Sequence variants of a minibinder against the ribonuclease P protein

The surface this minibinder covers, on the ribonuclease P protein component from Actinomycetota, has two characters. Strands and nearby loops present aromatic and aliphatic side chains, while the adjoining helices carry arginines and lysines. All structures and binding outcomes here are computed, and none has been checked by experiment.

Target sequence: MAAPGEPEGEGRKRGRLSRSGDFDRAYRDGRSHANRHVVLYAFPRAPDDAGDEVRLGVSVGRKVGGAVERNKVKRAMREAFWGLSERLPSGHDFVLVGRSGVAELVDREGTPGLKDSIATLLDEASAA

Starting binder, 65 residues: HMTREEIFAELMRVFEEYEERFERQGAILAADIDEDGYFIFYSGPPDPELVADFIRRMEGLVARL

The two are predicted to dock like this:
């Protein structure tokens, strides 16, 4: 898969989590931070484990809605996450999981509201 | 003889089934699938055989794309 990187003036390389290899990493040592809308998992990569790229996986499950609603929410989550790219540590993989209330948040407040929700979790991760 | 659209629909049905089964074990299953690949992530200690079964089914369908 080509990296789903978007050109950015912010200097962070963007990537998408690759399949199967991320399975073991998450089970082993993931740290999570959650609010009522999303769960954020962050995984520093080992120094010899490829690049300084930030990679993101987004998941929206059955409780959020049907296929159209889930795709809309996933797109908003990617946009919101990458809107915070200057705050992201390099060389990390992230998994962002939508909770059942996330669709309502997107409908009510759009990407800006979701961005605020994710930023709160990043603040918590930094304070820990 | 499944079309690509039918395979993606089946991938989503399998994810939804196992998401519920993981949830019953107190775990989180996260996944996304598209034409460029997929990722699978879980958190909590679900039964390893449940995880292996899920992966086998997903990879079996992905191989048909």

In the starting model, the binder's first helix sets glutamates against target Arg62, Lys63 and Arg70. Its first strand makes a backbone hydrogen bond to target Ser59 and salt bridges to Arg16, Lys74 and Arg78. Its second strand lies across target Leu17, Phe23, Tyr41, Phe43 and Val95. Each variant is built on and compared with the current lead, the best design so far, which is initially this starting binder.

The predicted outcome for alanine 30 to leucine, tyrosine 38 to glycine and valine 62 to glutamate is a large loss. In the lead, binder Tyr38 pairs backbones with target Arg19 and rests against it, binder Ala30 grazes the target's strands, and binder Val62 makes no lasting contact. The variant cannot be placed reliably. Glycine may loosen the second strand, but the mutations cannot be judged separately.

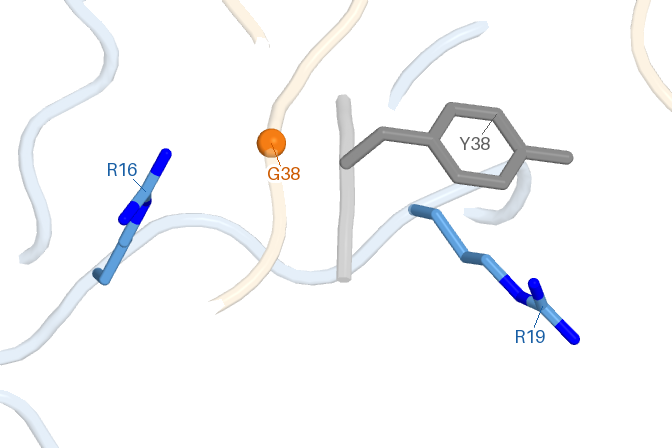
Tyrosine 38 to glycine, overlaid on the earlier pose near target Arg16 and Arg19, with the old side chain gray, the new residue orange and target residues blue. In every panel, a dashed line is a polar contact in that particular model; the discussion ignores those that don't recur across predictions.

The form with alanine 31 to serine, phenylalanine 39 to valine and phenylalanine 41 to leucine is predicted to perform worse than the current lead. The binder adopts a different pose, its residue 31 bonding to the backbone of target Val58 instead of to Ser59. Binder Val39 keeps target Leu17 and reaches Arg55 but loses Gly57, Val58 and Val95, while binder Leu41 gives up target Tyr41 and Phe43. The smaller side chains probably cover this surface less well.

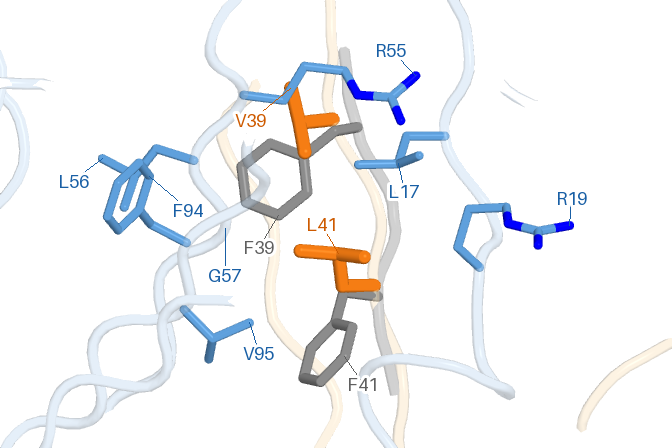
Phenylalanine 41 to leucine and phenylalanine 39 to valine near target Leu17, Arg55, Gly57 and Val95, with the old binder overlaid on the new pose.

The modeled complex suggests that glutamate 16 to aspartate leaves binding about unchanged. Either acid on the binder lies against target Arg62 and forms a salt bridge with Arg70, so the extra methylene seems dispensable. The starting design remains the lead.

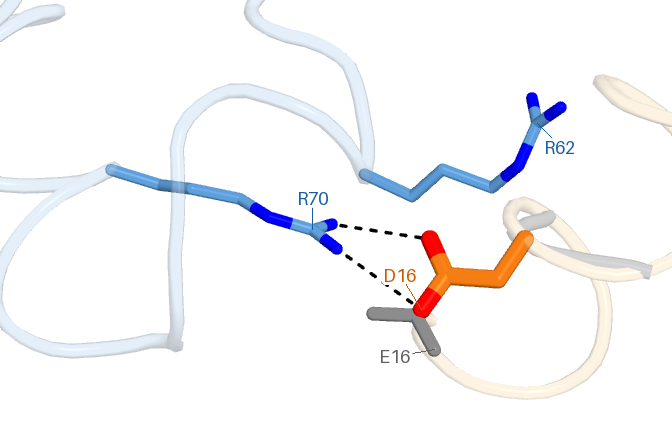
Glutamate 16 to aspartate, with target Arg62 and Arg70.

Carrying glutamate 16 to aspartate, proline 45 to asparagine and arginine 57 to glutamate, the binder forms a stronger predicted interaction than the current lead. Binder Asp16 keeps the contacts with target Arg62 and Arg70, while binder positions 45, in a loop, and 57, in the second helix, have no steady partner before or after. Since the aspartate alone is neutral, the gain presumably involves one or both of the others, though the contacts do not explain it. All three mutations carry forward.

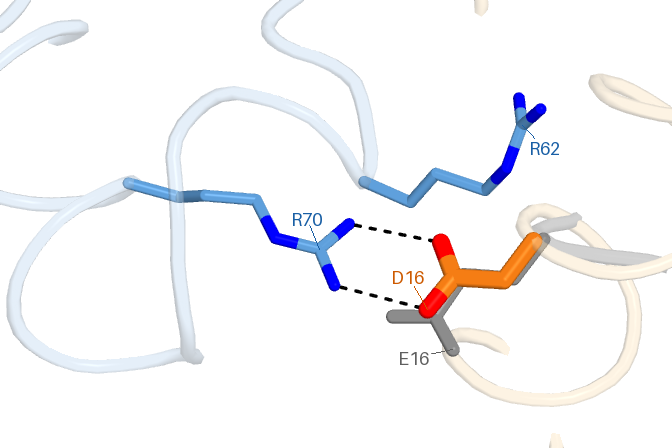
Glutamate 16 to aspartate within the combined variant, with target Arg62 and Arg70.

As for leucine 29 to tyrosine, isoleucine 33 to lysine and tyrosine 42 to arginine, the binder is predicted to end up binding far worse. The lead's Tyr42 lies against target Arg28 and hydrogen bonds to it, whereas its Ile33 only brushes target Arg16 and its Leu29 has no regular contact. No dependable pose emerges. An arginine facing target Arg28 could be repelled, although the other mutations may matter too.

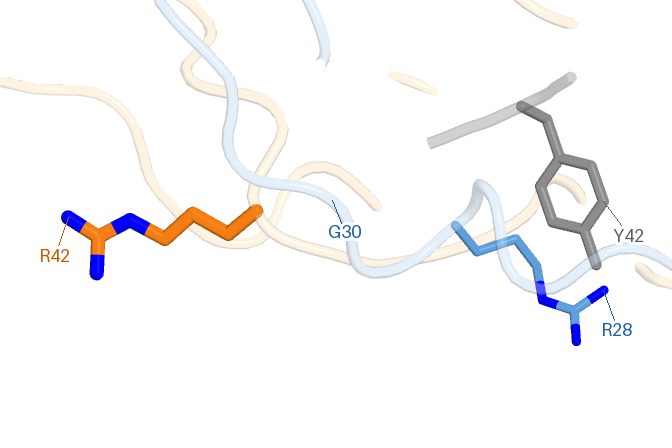
Tyrosine 42 to arginine, overlaid on the earlier pose near target Arg28 and Gly30.

The computed outcome for methionine 12 to glutamate, aspartate 34 to glutamate and glycine 60 to serine is a wash. Binder Glu12 gains a salt bridge to target Arg70 but loses the methionine's contact with target Ala67. Binder Glu34 keeps target Arg16 and also pairs with Arg78, and binder position 60 stays out of the interface. The new ion pairs may merely offset lost packing, and the mutations are not kept.

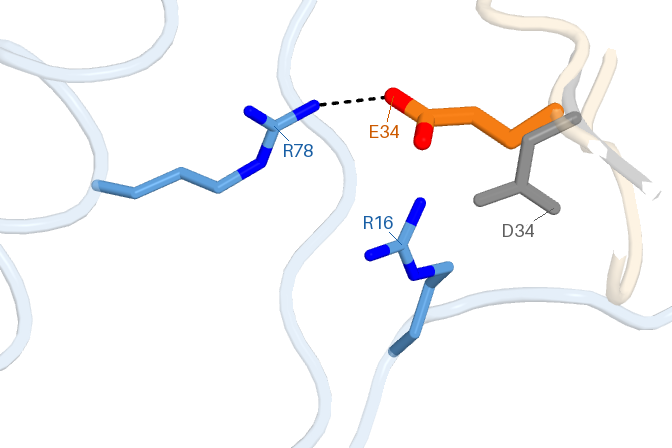
Aspartate 34 to glutamate, with target Arg16 and Arg78.

The phenylalanine 39 to tyrosine form performs worse than the current lead in the prediction. The ring still meets target Leu17, Gly57 and Val95 but loses Val58, which binder Asp32 now touches and hydrogen bonds to. Only a hydroxyl has been added, so I infer that this largely nonpolar spot accommodates it poorly.

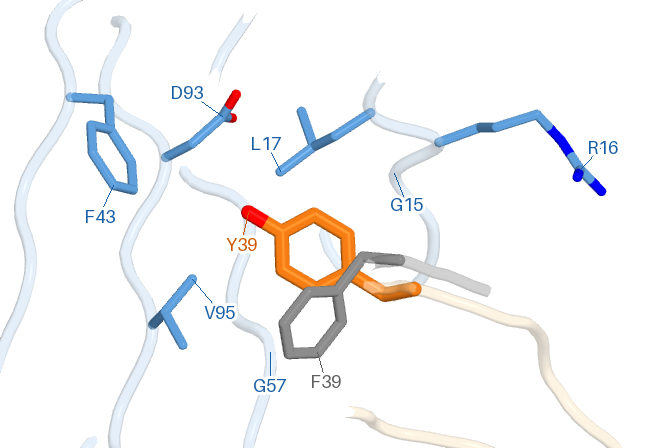
Phenylalanine 39 to tyrosine near target Leu17, Phe43, Gly57 and Val95, with the old binder overlaid on the new pose.

Modeling suggests that glutamate 19 to leucine, isoleucine 28 to valine and tyrosine 42 to glutamate together loosen binding greatly. The lead's Glu19 lies on target Gly61 and engages both the backbone and the charge of Arg62, polar interactions that leucine cannot make. The binder also loses the ring that meets target Arg28 and trims a side chain that skims target Tyr41 and Val97. With no trustworthy pose, the blame cannot be divided.

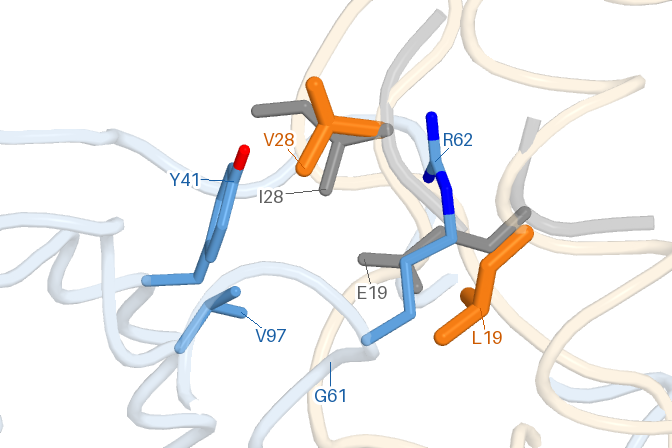
Glutamate 19 to leucine and isoleucine 28 to valine, overlaid on the earlier pose near target Tyr41, Gly61, Arg62 and Val97.

Carrying phenylalanine 41 to arginine, the binder forms a far weaker predicted interaction than the current lead. Binder Phe41 sits among target Tyr27, Tyr41, Phe43 and Val95, and the arginine leaves them for target Phe23 and a salt bridge with Asp93. The pose shifts, costing binder Glu19 its packing on target Gly61 and its bridge to Arg62, and binder Ser43 its packing on target Tyr41. The phenyl ring thus appears to position much of the interface.

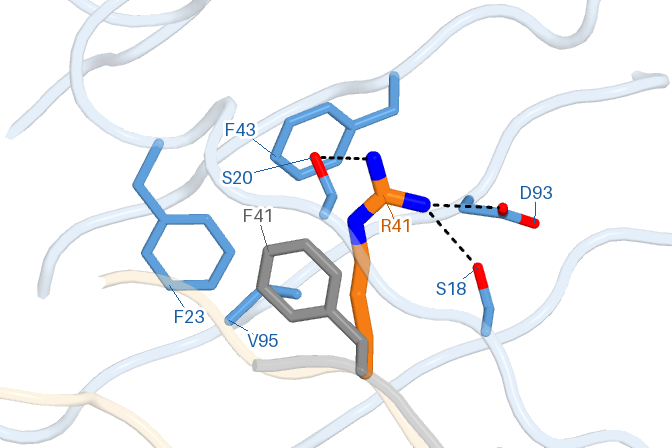
Phenylalanine 41 to arginine near target Phe23, Phe43, Asp93 and Val95, with the old binder overlaid on the new pose.

With glutamate 19 to aspartate, alanine 30 to lysine and phenylalanine 39 to leucine, the binder is expected to bind far worse. Its placement is uncertain, so I can only reason from the lead. Binder Asp19 may fall short of target Arg62, binder Lys30 may crowd target Ser59, Val95 and Val97, and binder Leu39 may underfill the space beside target Leu17 and Gly57.

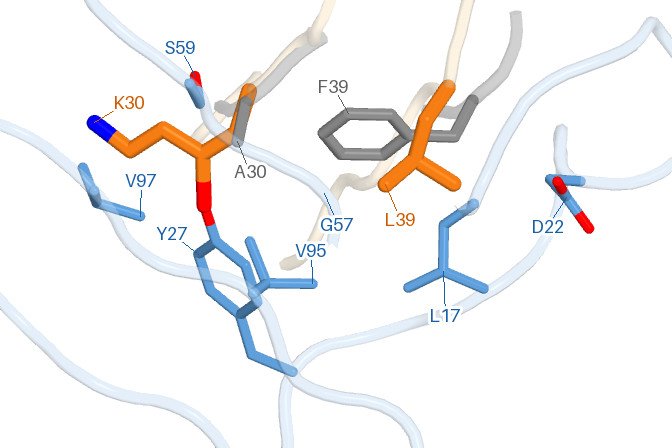
Phenylalanine 39 to leucine and alanine 30 to lysine, with target Leu17, Gly57, Ser59, Val95 and Val97.

The predicted result of tyrosine 38 to glutamine, isoleucine 40 to methionine and glutamate 59 to leucine is a large loss. In the current lead, each of the original binder residues leans on target Phe23, and the variant finds no convincing pose. Replacing aromatic and branched residues with flexible ones may weaken that packing or the strand itself.

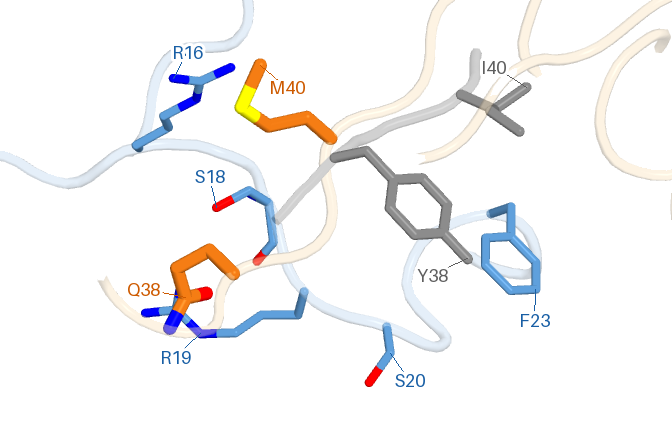
Tyrosine 38 to glutamine and isoleucine 40 to methionine, overlaid on the earlier pose near target Arg16, Arg19 and Phe23.

The form with methionine 12 to tyrosine, isoleucine 28 to valine and aspartate 32 to tyrosine is computed to perform far worse than the current lead. Binder Asp32 forms salt bridges with target Arg16, Lys74 and Arg78, whereas its replacement merely lies against target Leu56 and Arg78. Binder Tyr12 loses target Ala67 and Arg70. In the shifted pose, binder Val28 meets target Phe23 and Tyr27, and binder Glu19 leaves target Gly61 and pairs with Lys74. Removing an acid from so basic a cluster is a plausible contributor.

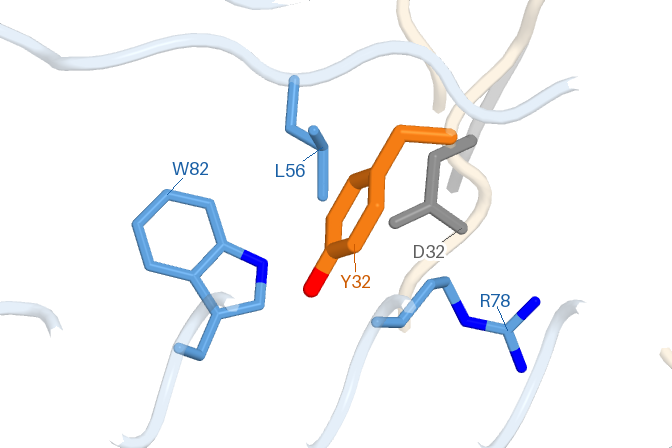
Aspartate 32 to tyrosine near target Leu56, Arg78 and Trp82, with the old binder overlaid on the new pose.

The modeled complex suggests that glutamate 19 to glutamine, isoleucine 28 to arginine and aspartate 34 to arginine sharply loosen binding. The pose is different: binder Gln19 bonds to target Ser59 and Val60 instead of Arg62, and binder Arg28 lies on target Phe23 and Tyr27. Binder Arg34 loses the bridge to target Arg16 and scarcely reaches Trp82. Every mutation here makes the binder more positive, which probably suits this basic surface poorly.

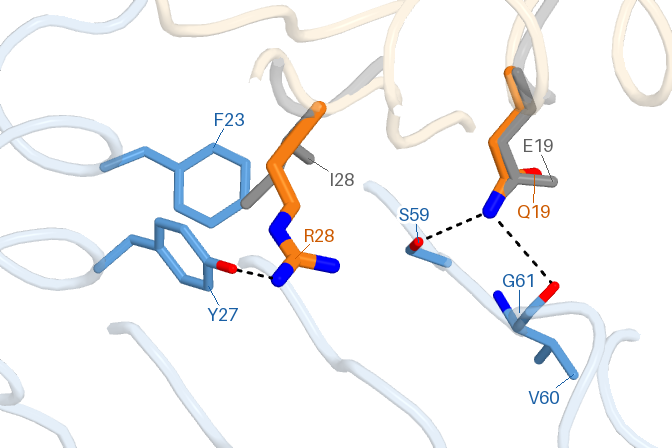
Glutamate 19 to glutamine and isoleucine 28 to arginine near target Phe23, Tyr27, Ser59 and Val60, with the old binder overlaid on the new pose.

Carrying isoleucine 28 to phenylalanine, tyrosine 38 to aspartate and phenylalanine 39 to methionine, the binder makes a much weaker predicted interaction. No pose is well defined. The second strand loses the rings that cover target Phe23 and the patch around Leu17, and the first gains bulk near target Tyr41 and Val97. Aspartate is also a poor strand former, so several causes are possible.

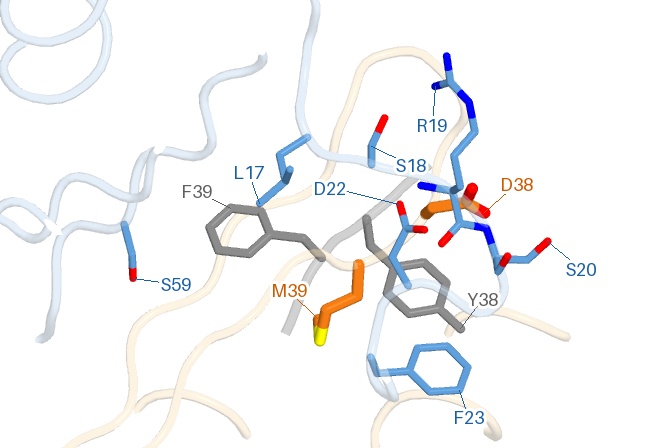
Tyrosine 38 to aspartate and phenylalanine 39 to methionine, overlaid on the earlier pose near target Leu17, Arg19 and Phe23.

As for serine 43 to aspartate, the binder ends up binding better in the model. Like the serine, binder Asp43 touches target Tyr41 and hydrogen bonds to it, while binder Tyr38 and Glu59 no longer rest on target Phe23. A carboxylate may accept that bond more strongly or complement the site's positive charge, but the contacts alone do not show why it helps. This variant becomes the current lead.

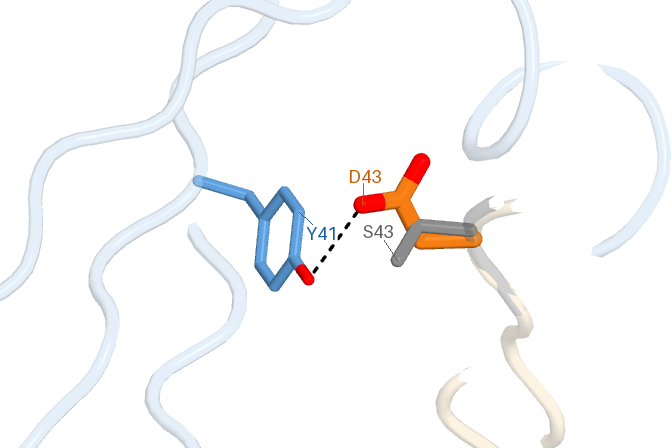
Serine 43 to aspartate, with target Tyr41.

The predicted outcome for isoleucine 33 to alanine, asparagine 45 to proline and arginine 64 to leucine is a loss against the current lead. Binder Ala33 gives up a glancing contact with target Arg16, and binder position 64 stays clear of the interface. The pose shifts, with the binder's restored Pro45 grazing target Tyr27 and its Tyr42 settling against the same ring. Proline may constrain the loop unfavorably, but it is not tested alone.

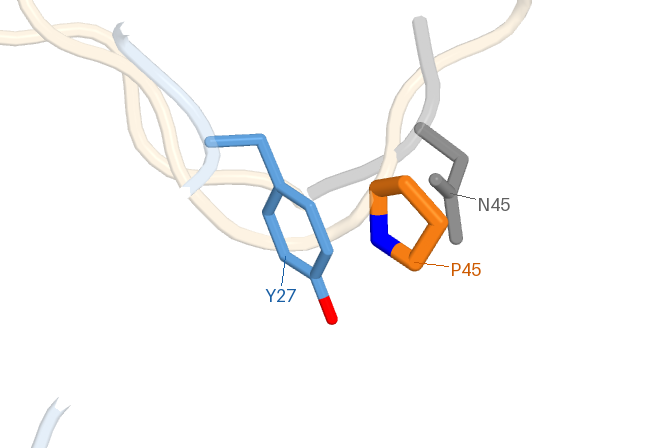
Asparagine 45 to proline, with target Tyr27.

The model suggests that phenylalanine 15 to tyrosine loosens binding. This binder residue exchanges packing on target Gly61 for a hydrogen bond to Ser59, and binder Met12 loses its contact with target Arg70. The new bond apparently does not repay the lost packing.

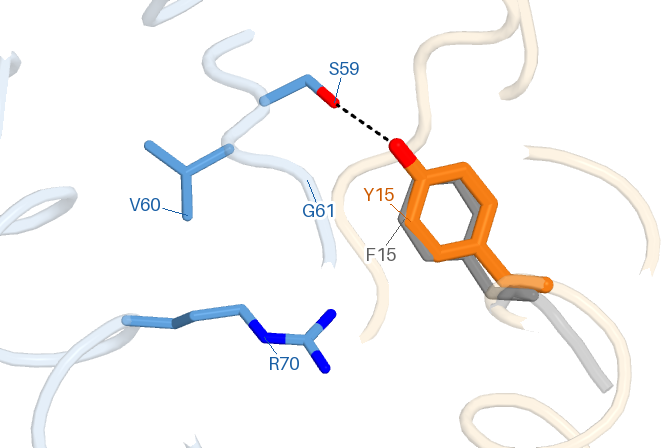
Phenylalanine 15 to tyrosine, with target Ser59, Val60, Gly61 and Arg70.

Carrying isoleucine 33 to alanine, methionine 58 to phenylalanine and arginine 64 to leucine, the binder forms a stronger predicted interaction than the current lead. None of the new residues touches the target consistently, and binder Phe39 loses target Val95, so the contacts offer no explanation. Binder Ala33 and Leu64 also occur in the weaker variant with Pro45, which suggests that Phe58 helps, perhaps through internal packing, or that Pro45 hurts, or both. All three mutations carry forward.

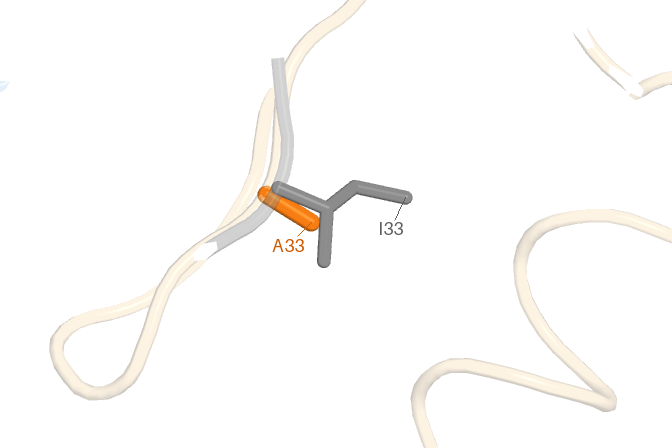
Isoleucine 33 to alanine, with no target residue near enough to draw.

With alanine 31 to tyrosine, isoleucine 40 to phenylalanine and phenylalanine 41 to lysine, the binder is predicted to bind far worse. Binder Tyr31 keeps the backbone bond to target Ser59, but binder Phe40 loses a faint contact with target Phe23, and binder Lys41 abandons target Tyr41, Phe43 and Val95 for Tyr27. The pose shifts and binder Met12 leaves target Ala67 and Arg70. Given the effect of arginine alone at binder position 41, lysine is the likeliest cause, though it is not isolated.

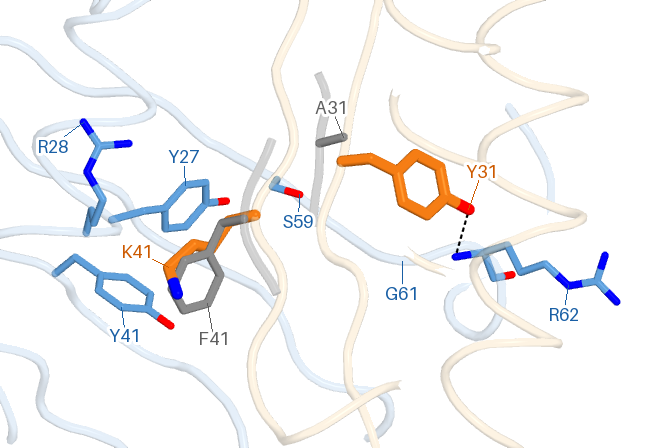
Phenylalanine 41 to lysine and alanine 31 to tyrosine near target Tyr27, Tyr41 and Ser59, with the old binder overlaid on the new pose.

The best design overall combines glutamate 16 to aspartate, isoleucine 33 to alanine, serine 43 to aspartate, proline 45 to asparagine, arginine 57 to glutamate, methionine 58 to phenylalanine and arginine 64 to leucine. It is predicted to bind far better than the start, with a confidently modeled interface.

Final binder: HMTREEIFAELMRVFDEYEERFERQGAILAADADEDGYFIFYDGNPDPELVADFIREFEGLVALL

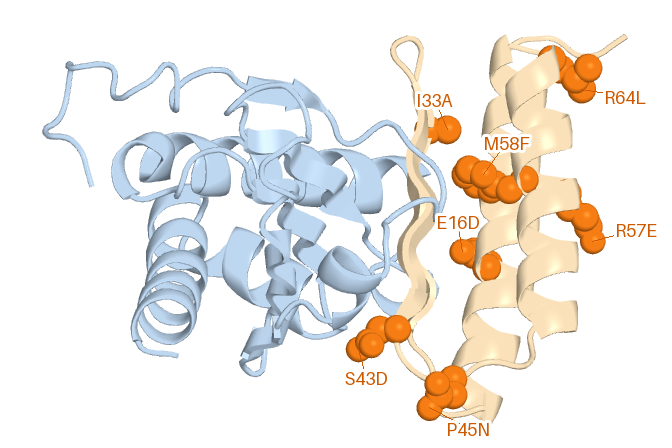
The whole final complex, with the target pale blue, the binder pale orange and the side chains that differ from the start as orange spheres.

Against this target, the predictions favor a nonpolar aromatic center flanked by acids. Binder Phe41 covers target Tyr41, Phe43 and Val95, binder Phe39 covers target Leu17, Gly57 and Val58, and every variant replacing either ring fares worse. Binder Ala31 supplies a backbone bond to target Ser59, and binder Met12 rests on target Ala67 and Arg70. Acids at binder positions 16, 19, 20 and 23 face target Arg62, Lys63 and Arg70, and those at binder positions 32 and 34 meet target Lys74, Arg78 and Arg16. Either acid seems acceptable at binder positions 16 and 34, and aspartate is preferred to serine at 43.

The predictions disfavor a positive charge at binder position 41, tyrosine in place of phenylalanine at 15 or 39, and combinations that remove the acids at 19, 32 or 34 or the tyrosines at 38 or 42. A new hydrogen bond or salt bridge brings no predicted gain here when packing is lost along with it. What the predictions do reward is keeping the aromatic and acidic framework while adjusting its surroundings, including loop and second-helix positions that make no steady contact with the target.